Engineer: The target is a cupin domain-containing protein from Natrinema.

Target sequence: MAPEHDGLAAEHFQLSGGTDLTPLLEGLHEDACQCPHWGYVIAGEITVQYSDGSREVDEAGDLLYWPPGHTLWVDDDAEFVLFSPHEDHTAVFDHVAAKTDE

Starting binder: SPFRKISLEEFKKMVGFNAKIETEEEMMEELKEILQEIKEKTSDKEEIMAEYFMYFVALLDTLLENSDEEIDVKELLEEAAEILKDVLSNS

Predicted structure:
Amino acid sequence: MAPEHDGLAAEHFQLSGGTDLTPLLEGLHEDACQCPHWGYVIAGEITVQYSDGSREVDEAGDLLYWPPGHTLWVDDDAEFVLFSPHEDHTAVFDHVAAKTDE
Amino acid sequence: SPFRKISLEEFKKMVGFNAKIETEEEMMEELKEILQEIKEKTSDKEEIMAEYFMYFVALLDTLLENSDEEIDVKELLEEAAEILKDVLSNS
Repeated sequence: MAPEHDGLAAEHFQLSGGTDLTPLLEGLHEDACQCPHWGYVIAGEITVQYSDGSREVDEAGDLLYWPPGHTLWVDDDAEFVLFSPHEDHTAVFDHVAAKTDE
Repeated sequence: SPFRKISLEEFKKMVGFNAKIETEEEMMEELKEILQEIKEKTSDKEEIMAEYFMYFVALLDTLLENSDEEIDVKELLEEAAEILKDVLSNS
């Protein structure tokens, strides 16, 4: 159970290589995460794809902002942290949790 | 947001970051002081959040480099969010 924070949520992700969040985001607007994130990549690389078709690779040592309308995957193990608006984060997190139970 | 993407190294250079912390307690005390300084520069909540996050990461990087113990990064990030909540609620 994540602690409640007024307006902010915190996550620490450690994703195994080959992880792709895209199928877990199906059903959200544009089948993408609409939560903005402030983030930092601790290790590895993250490929981020935006709903407009643009793509970026974020690497260890990068401070970043992911605007709404994104998905992501990792080819190799990656570790990162995110700081997010609480309401937006909760909506996406609940959706992903429900998809995982399918 | 004051940034879209910037390396931590570039951020540290821009702000003259040189904190010397070795424990979680020291990190959190330093972070509280930094938050007060940020609040003196701006009242825009998004700017406060973004700059605070960048400093949190810089401190975390320092702590991880200086500590041989396993650090619970999510717990520290959650504590940092709690500190920010209290300050923004009282402004």

Every structure here is modelled, so each effect on binding is a prediction rather than a measurement.

What does the first step, M49I in the binder, do?

Analyst: It is expected to enhance affinity, and becomes the incumbent. Position 49, in helix 3, rests against target L8 and W38 with either side chain, while binder A50 loses its contact with W38. The stiffer, branched isoleucine may suit this hydrophobic patch better, though the contacts alone don't explain the gain.

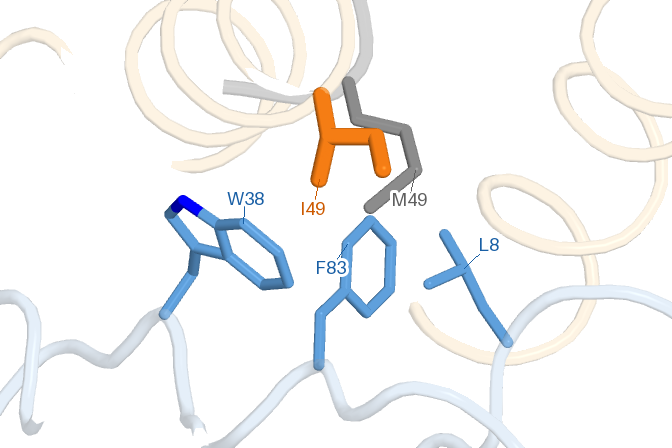
M49I beside target L8, W38 and F83, with the old side chain gray, the new one orange and target residues blue. In every panel, a dashed line is a polar contact in that particular model; the text follows the consensus of the predictions, so the two can differ.

Engineer: Keeping I49, what about V73A in helix 4?

Analyst: The modelled interface deteriorates sharply. Valine lies against target H12, whereas alanine makes no lasting contact. Binder K74 also loses its salt bridge to target E11, and new contacts from binder R4 and K45 don't compensate. The valine's bulk probably helps seat this end of the helix.

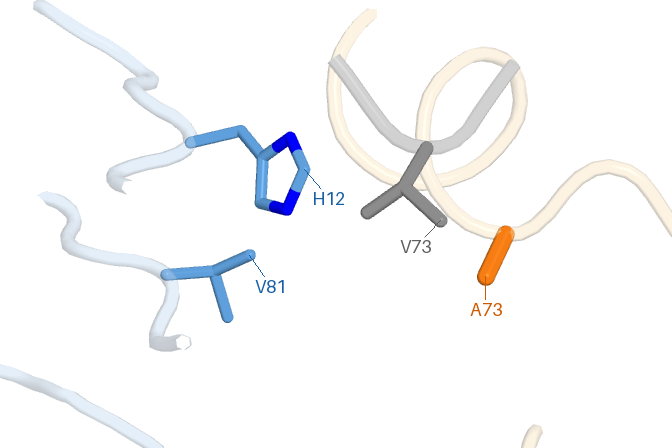
V73A with target H12 and V81.

Engineer: And K5R/V57P/L77S?

Analyst: That is a far poorer predicted binder, with no reliable placement on the target. In the incumbent, K5 forms salt bridges to target D58 and D62, V57 meets target Y40 and L63, and L77 covers a patch including target V81 and F83. Proline inside helix 3 is a natural suspect, since it breaks backbone hydrogen bonding, but the mutations can't be separated.

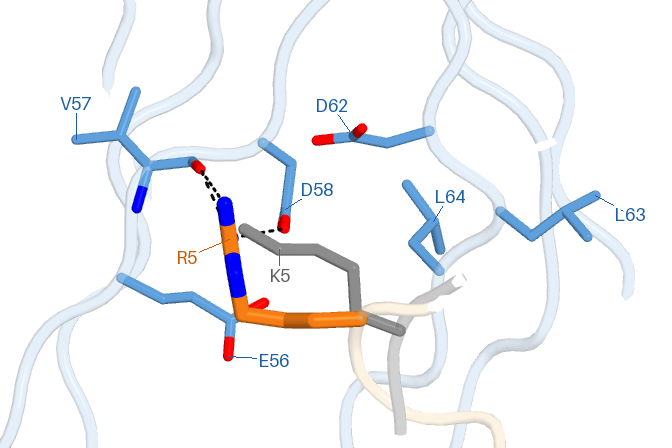
K5R among target E56, V57, D58, D62, L63 and L64.

Engineer: How does L60Y/D61E/L77A fare?

Analyst: It is predicted to bind more tightly, so all three mutations join I49 in the incumbent. Neither L60 nor D61, both in helix 3, held a steady contact. Now Y60 grazes target I42, and E61 lies against target Y40 and hydrogen-bonds to it, plausibly because glutamate reaches farther than aspartate. A77 only brushes target A10, V81 and F83, where leucine sat firmly. The credit belongs to the combination.

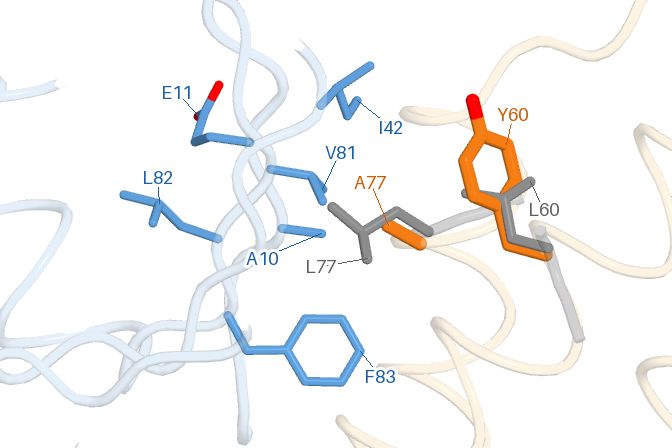
L77A and L60Y with target A10, E11, I42, V81, L82 and F83.

Engineer: From there, what happens with I49M/E61L/E78I?

Analyst: Predicted affinity falls steeply, and the binder has no dependable docked position. Leucine cannot make E61's hydrogen bond to target Y40, and isoleucine replaces a charged residue that only skimmed target A10. Methionine 49 and the absence of that bond were both compatible with docking in the starting design, so the added hydrophobic residues may be involved.

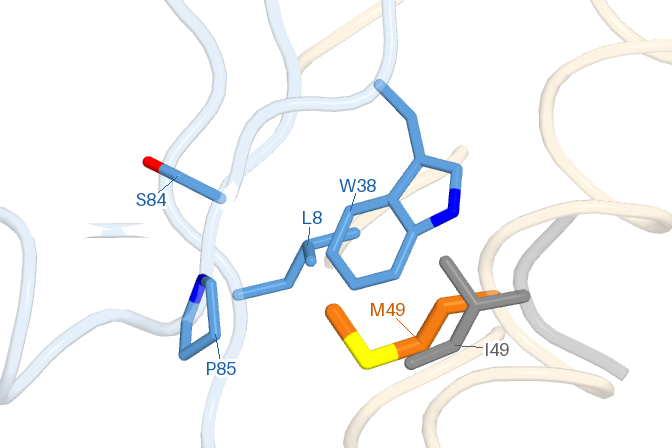
I49M near target L8, W38, S84 and P85.

Engineer: What about A50F/F53Y/V57W, all in helix 3?

Analyst: This variant is predicted to bind more weakly. F50 spreads over target W38, L63, L64 and Y65, and W57 adds target V81 and F83. But Y53 gives up phenylalanine's contacts with target W38, G39, Y40 and L63, sitting by L8 and F83 instead. Binder R4 loses its salt bridge to target E56, and E61 its hydrogen bond. The large rings may crowd one another.

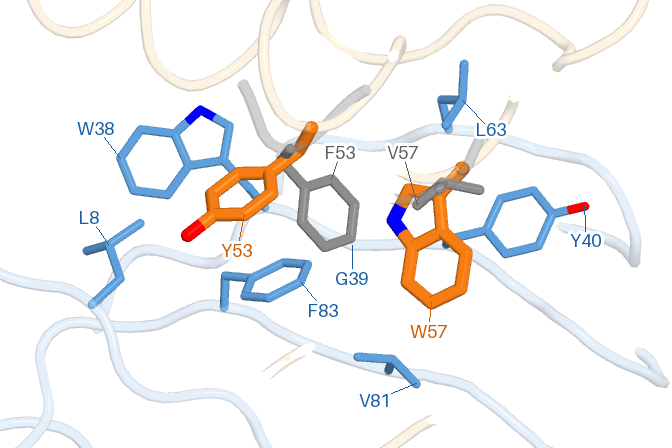
F53Y and V57W with target L8, W38, G39, Y40, L63, V81 and F83.

Engineer: And F53Q/L84F/L88I?

Analyst: Expected affinity is about the same, so the incumbent stays. Q53 retains target W38, G39 and F83 but not Y40 or L63. In helix 4, F84 adds target G7 to its contact with L8, and I88 grazes target D6. The binder shifts, gaining hydrophobic contacts while R4 and K5 lose hydrogen bonds to the target backbone. Those changes may roughly cancel.

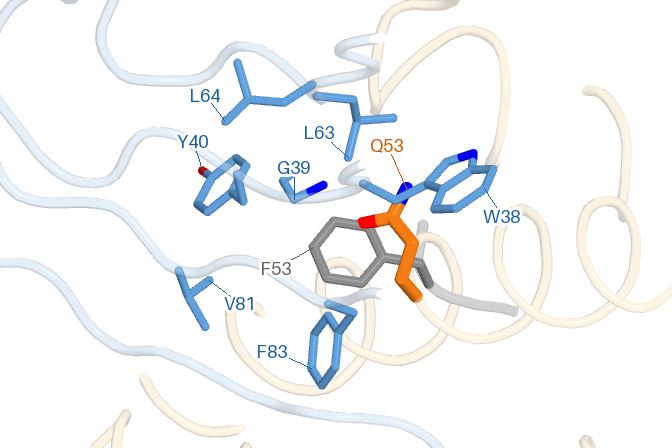
F53Q among target W38, G39, Y40, L63, L64, V81 and F83.

Engineer: What does E46D do alone?

Analyst: The modelled interface is essentially no better or worse, and E46 is kept. Both acidic side chains lean on target W38 from helix 3, so their length seems to matter little there.

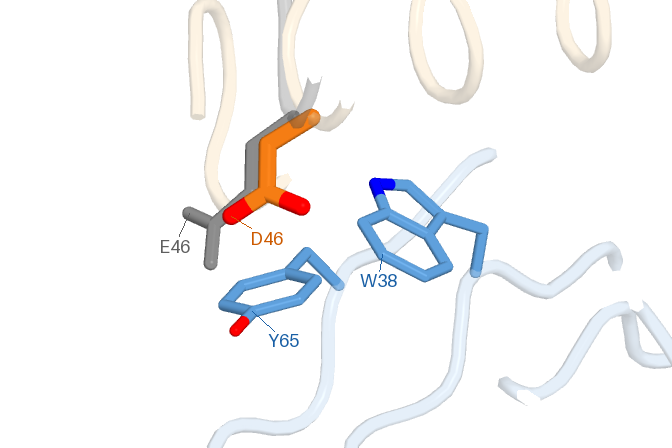
E46D beside target W38 and Y65.

Engineer: And A81P?

Analyst: It is expected to reduce affinity greatly. Proline keeps alanine's contacts with target L8 and F83 and adds A10, but binder K74 comes away from target H12. Proline lacks the amide hydrogen a helix needs, so it probably distorts helix 4, whatever it touches locally.

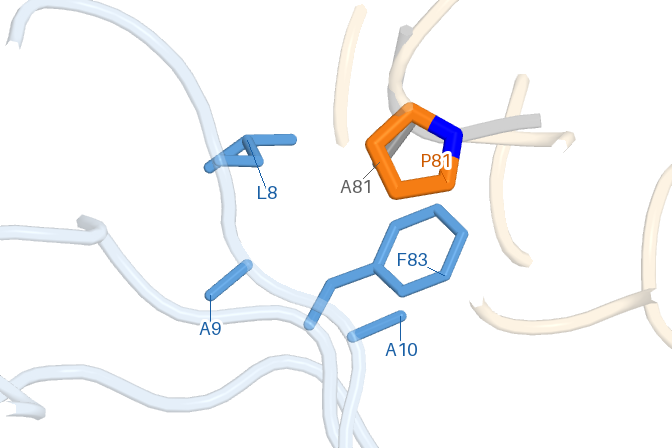
A81P with target L8, A9, A10 and F83.

Engineer: What comes of S7Y/L8V/F56A?

Analyst: A much poorer predicted binder, in a shifted position. Binder L8, in helix 1, had rested on target Y40 and made a backbone hydrogen bond to G61. S7 had brushed target G61 through L63, and F56 target F83. None of the replacements holds a contact, and binder R4 and I6 lose their salt bridge and side-chain contact, respectively. The pairing along the target's strand appears disturbed, though no single mutation can be blamed.

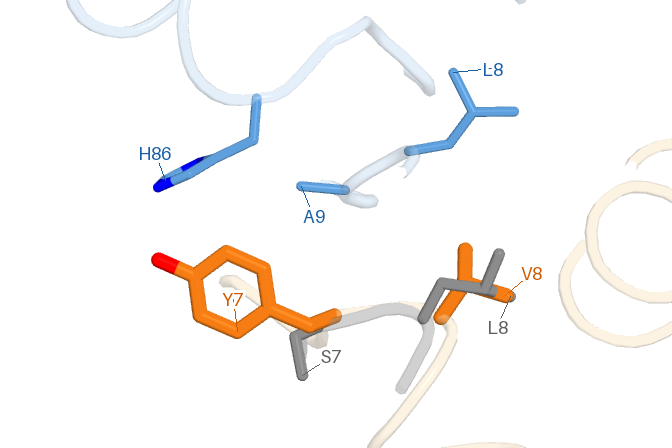
L8V and S7Y with target L8, A9 and H86, the old binder overlaid on the new pose.

Engineer: How about F3W/E61D/K85A?

Analyst: Predicted binding holds roughly level, and the incumbent stands. In the N-terminal loop, W3 settles against target W38, L63, L64 and Y65, where phenylalanine made only glancing contact. D61 loses target Y40, and A85 meets target G7 instead of D6. The larger ring may offset the lost hydrogen bond, or neither may matter much.

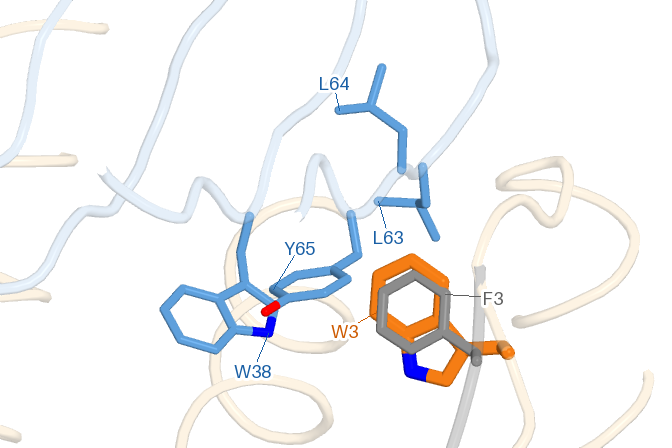
F3W with target W38, L63, L64 and Y65.

Engineer: And L8S/F53H/L88I?

Analyst: The modelled interface deteriorates badly. S8 keeps the backbone bond to target G61 but loses the side-chain contact with Y40. H53 hydrogen-bonds to the backbone of target G39 and L64, yet lets go of Y40 and L63, and I88 makes no steady contact. Binder R4 also loses its backbone bond to target Y65. Since I88 and a polar residue at 53 were tolerated earlier, I suspect serine, without being able to isolate it.

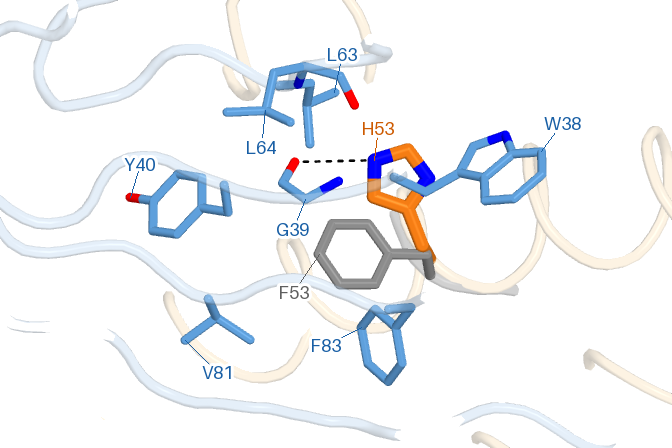
F53H among target W38, G39, Y40, L63, L64, V81 and F83.

Engineer: What about K85Y by itself?

Analyst: Expected affinity hardly moves, so lysine stays. Tyrosine trades contact with target D6 for G7, as alanine did. This position, late in helix 4, seems to accept quite different side chains.

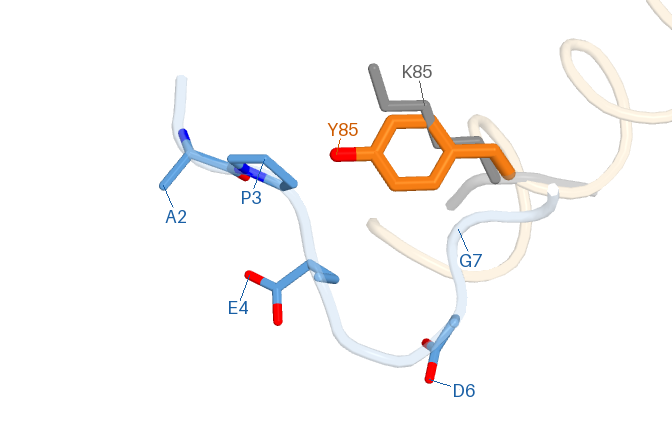
K85Y near target A2, P3, E4, D6 and G7.

Engineer: And F3Y/I6M/A77L?

Analyst: It is a comparable predicted binder and doesn't replace the incumbent. Y3 lies against target L63 and L64, and the restored L77 against target A10 and F83. M6, in strand 1, keeps the backbone bond to target L63, but its side chain loses that residue, as does binder F53. Gains and losses seem to balance.

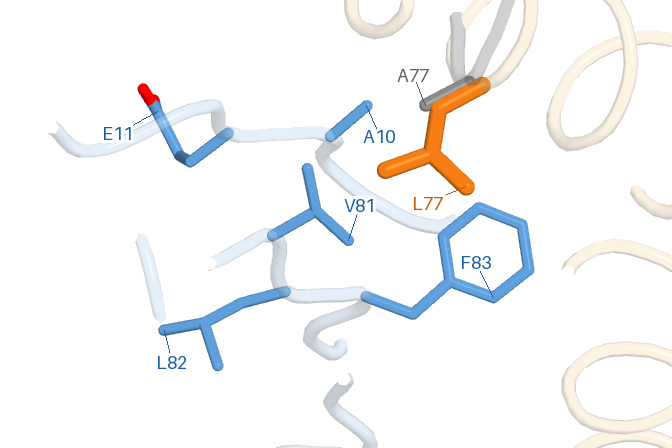
A77L with target A10, E11, V81, L82 and F83.

Engineer: What does S1L/L8Y/A80L give?

Analyst: It is predicted to bind far more weakly, and no trustworthy complex emerges. S1 had no steady contact, and A80 only skimmed target F83. Tyrosine might not fit where binder L8 meets target Y40 and G61, but leucine at 80 could equally crowd the face of helix 4.

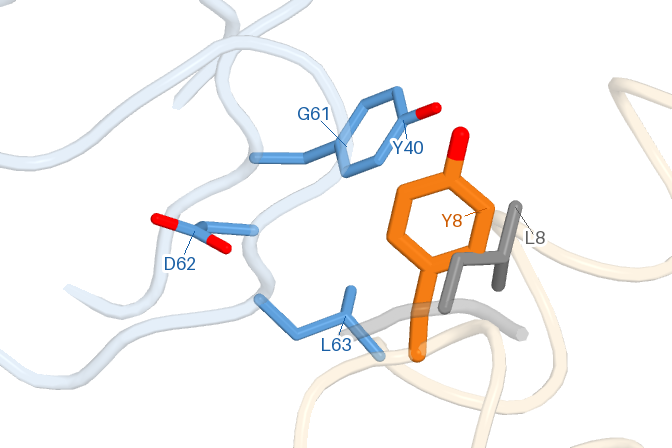
L8Y with target Y40, G61, D62 and L63, the variant overlaid on the earlier design's pose.

Engineer: And I6R/V73A/L88V?

Analyst: That is expected to reduce affinity substantially. R6 keeps the backbone bond to target L63 but loses isoleucine's hydrophobic contact. A73 only grazes target H12 and V81, which valine met firmly, and position 88 still has no steady partner. V73A was very costly alone in an earlier background, so it may account for much of this.

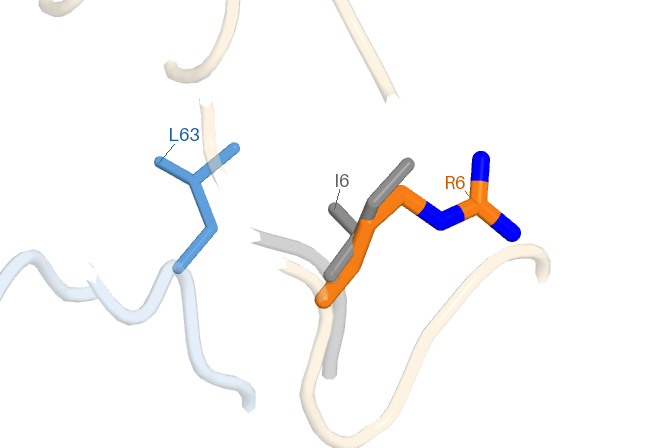
I6R beside target L63.

Engineer: Which design comes out best overall?

Analyst: The incumbent from step 4, carrying M49I/L60Y/D61E/L77A. It is a far better predicted binder than the start, with a confidently modelled interface.

Final binder: SPFRKISLEEFKKMVGFNAKIETEEEMMEELKEILQEIKEKTSDKEEIIAEYFMYFVALYETLLENSDEEIDVKELAEEAAEILKDVLSNS

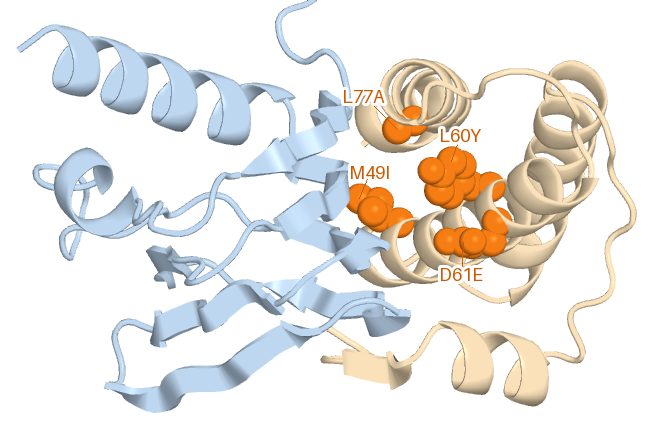
The whole final complex, with the target pale blue, the binder pale orange and side chains that differ from the start as orange spheres.

Engineer: So what does this target want from a binder?

Analyst: The predictions favor backbone pairing along an exposed strand, with hydrophobic side chains covering the adjoining sheet. Binder R4, I6 and L8 make backbone hydrogen bonds to target Y65, L63 and G61, while the positive R4 and K5 meet the acidic target E56, D58 and D62. Leucine looks safest at binder position 8: every variant replacing it does much worse, although each carries other mutations.

On helix 3, the models favor isoleucine at 49 against target L8 and W38, with F53 and V57 over target Y40 and L63. Glutamine at 53 is tolerated in one combination. Glutamate at 61 offers a hydrogen bond to target Y40, though it doesn't appear essential. On helix 4, they favor valine at 73 against target H12 and V81, K74 paired with target E11, and alanine at 81 against target L8 and F83. Binder positions 3, 46, 77 and 85 allow some variety.

The predictions argue against proline in these helices, shrinking V73, and putting several larger rings into helix 3 at once. Extra contacts do not reliably help when the existing ones are disturbed.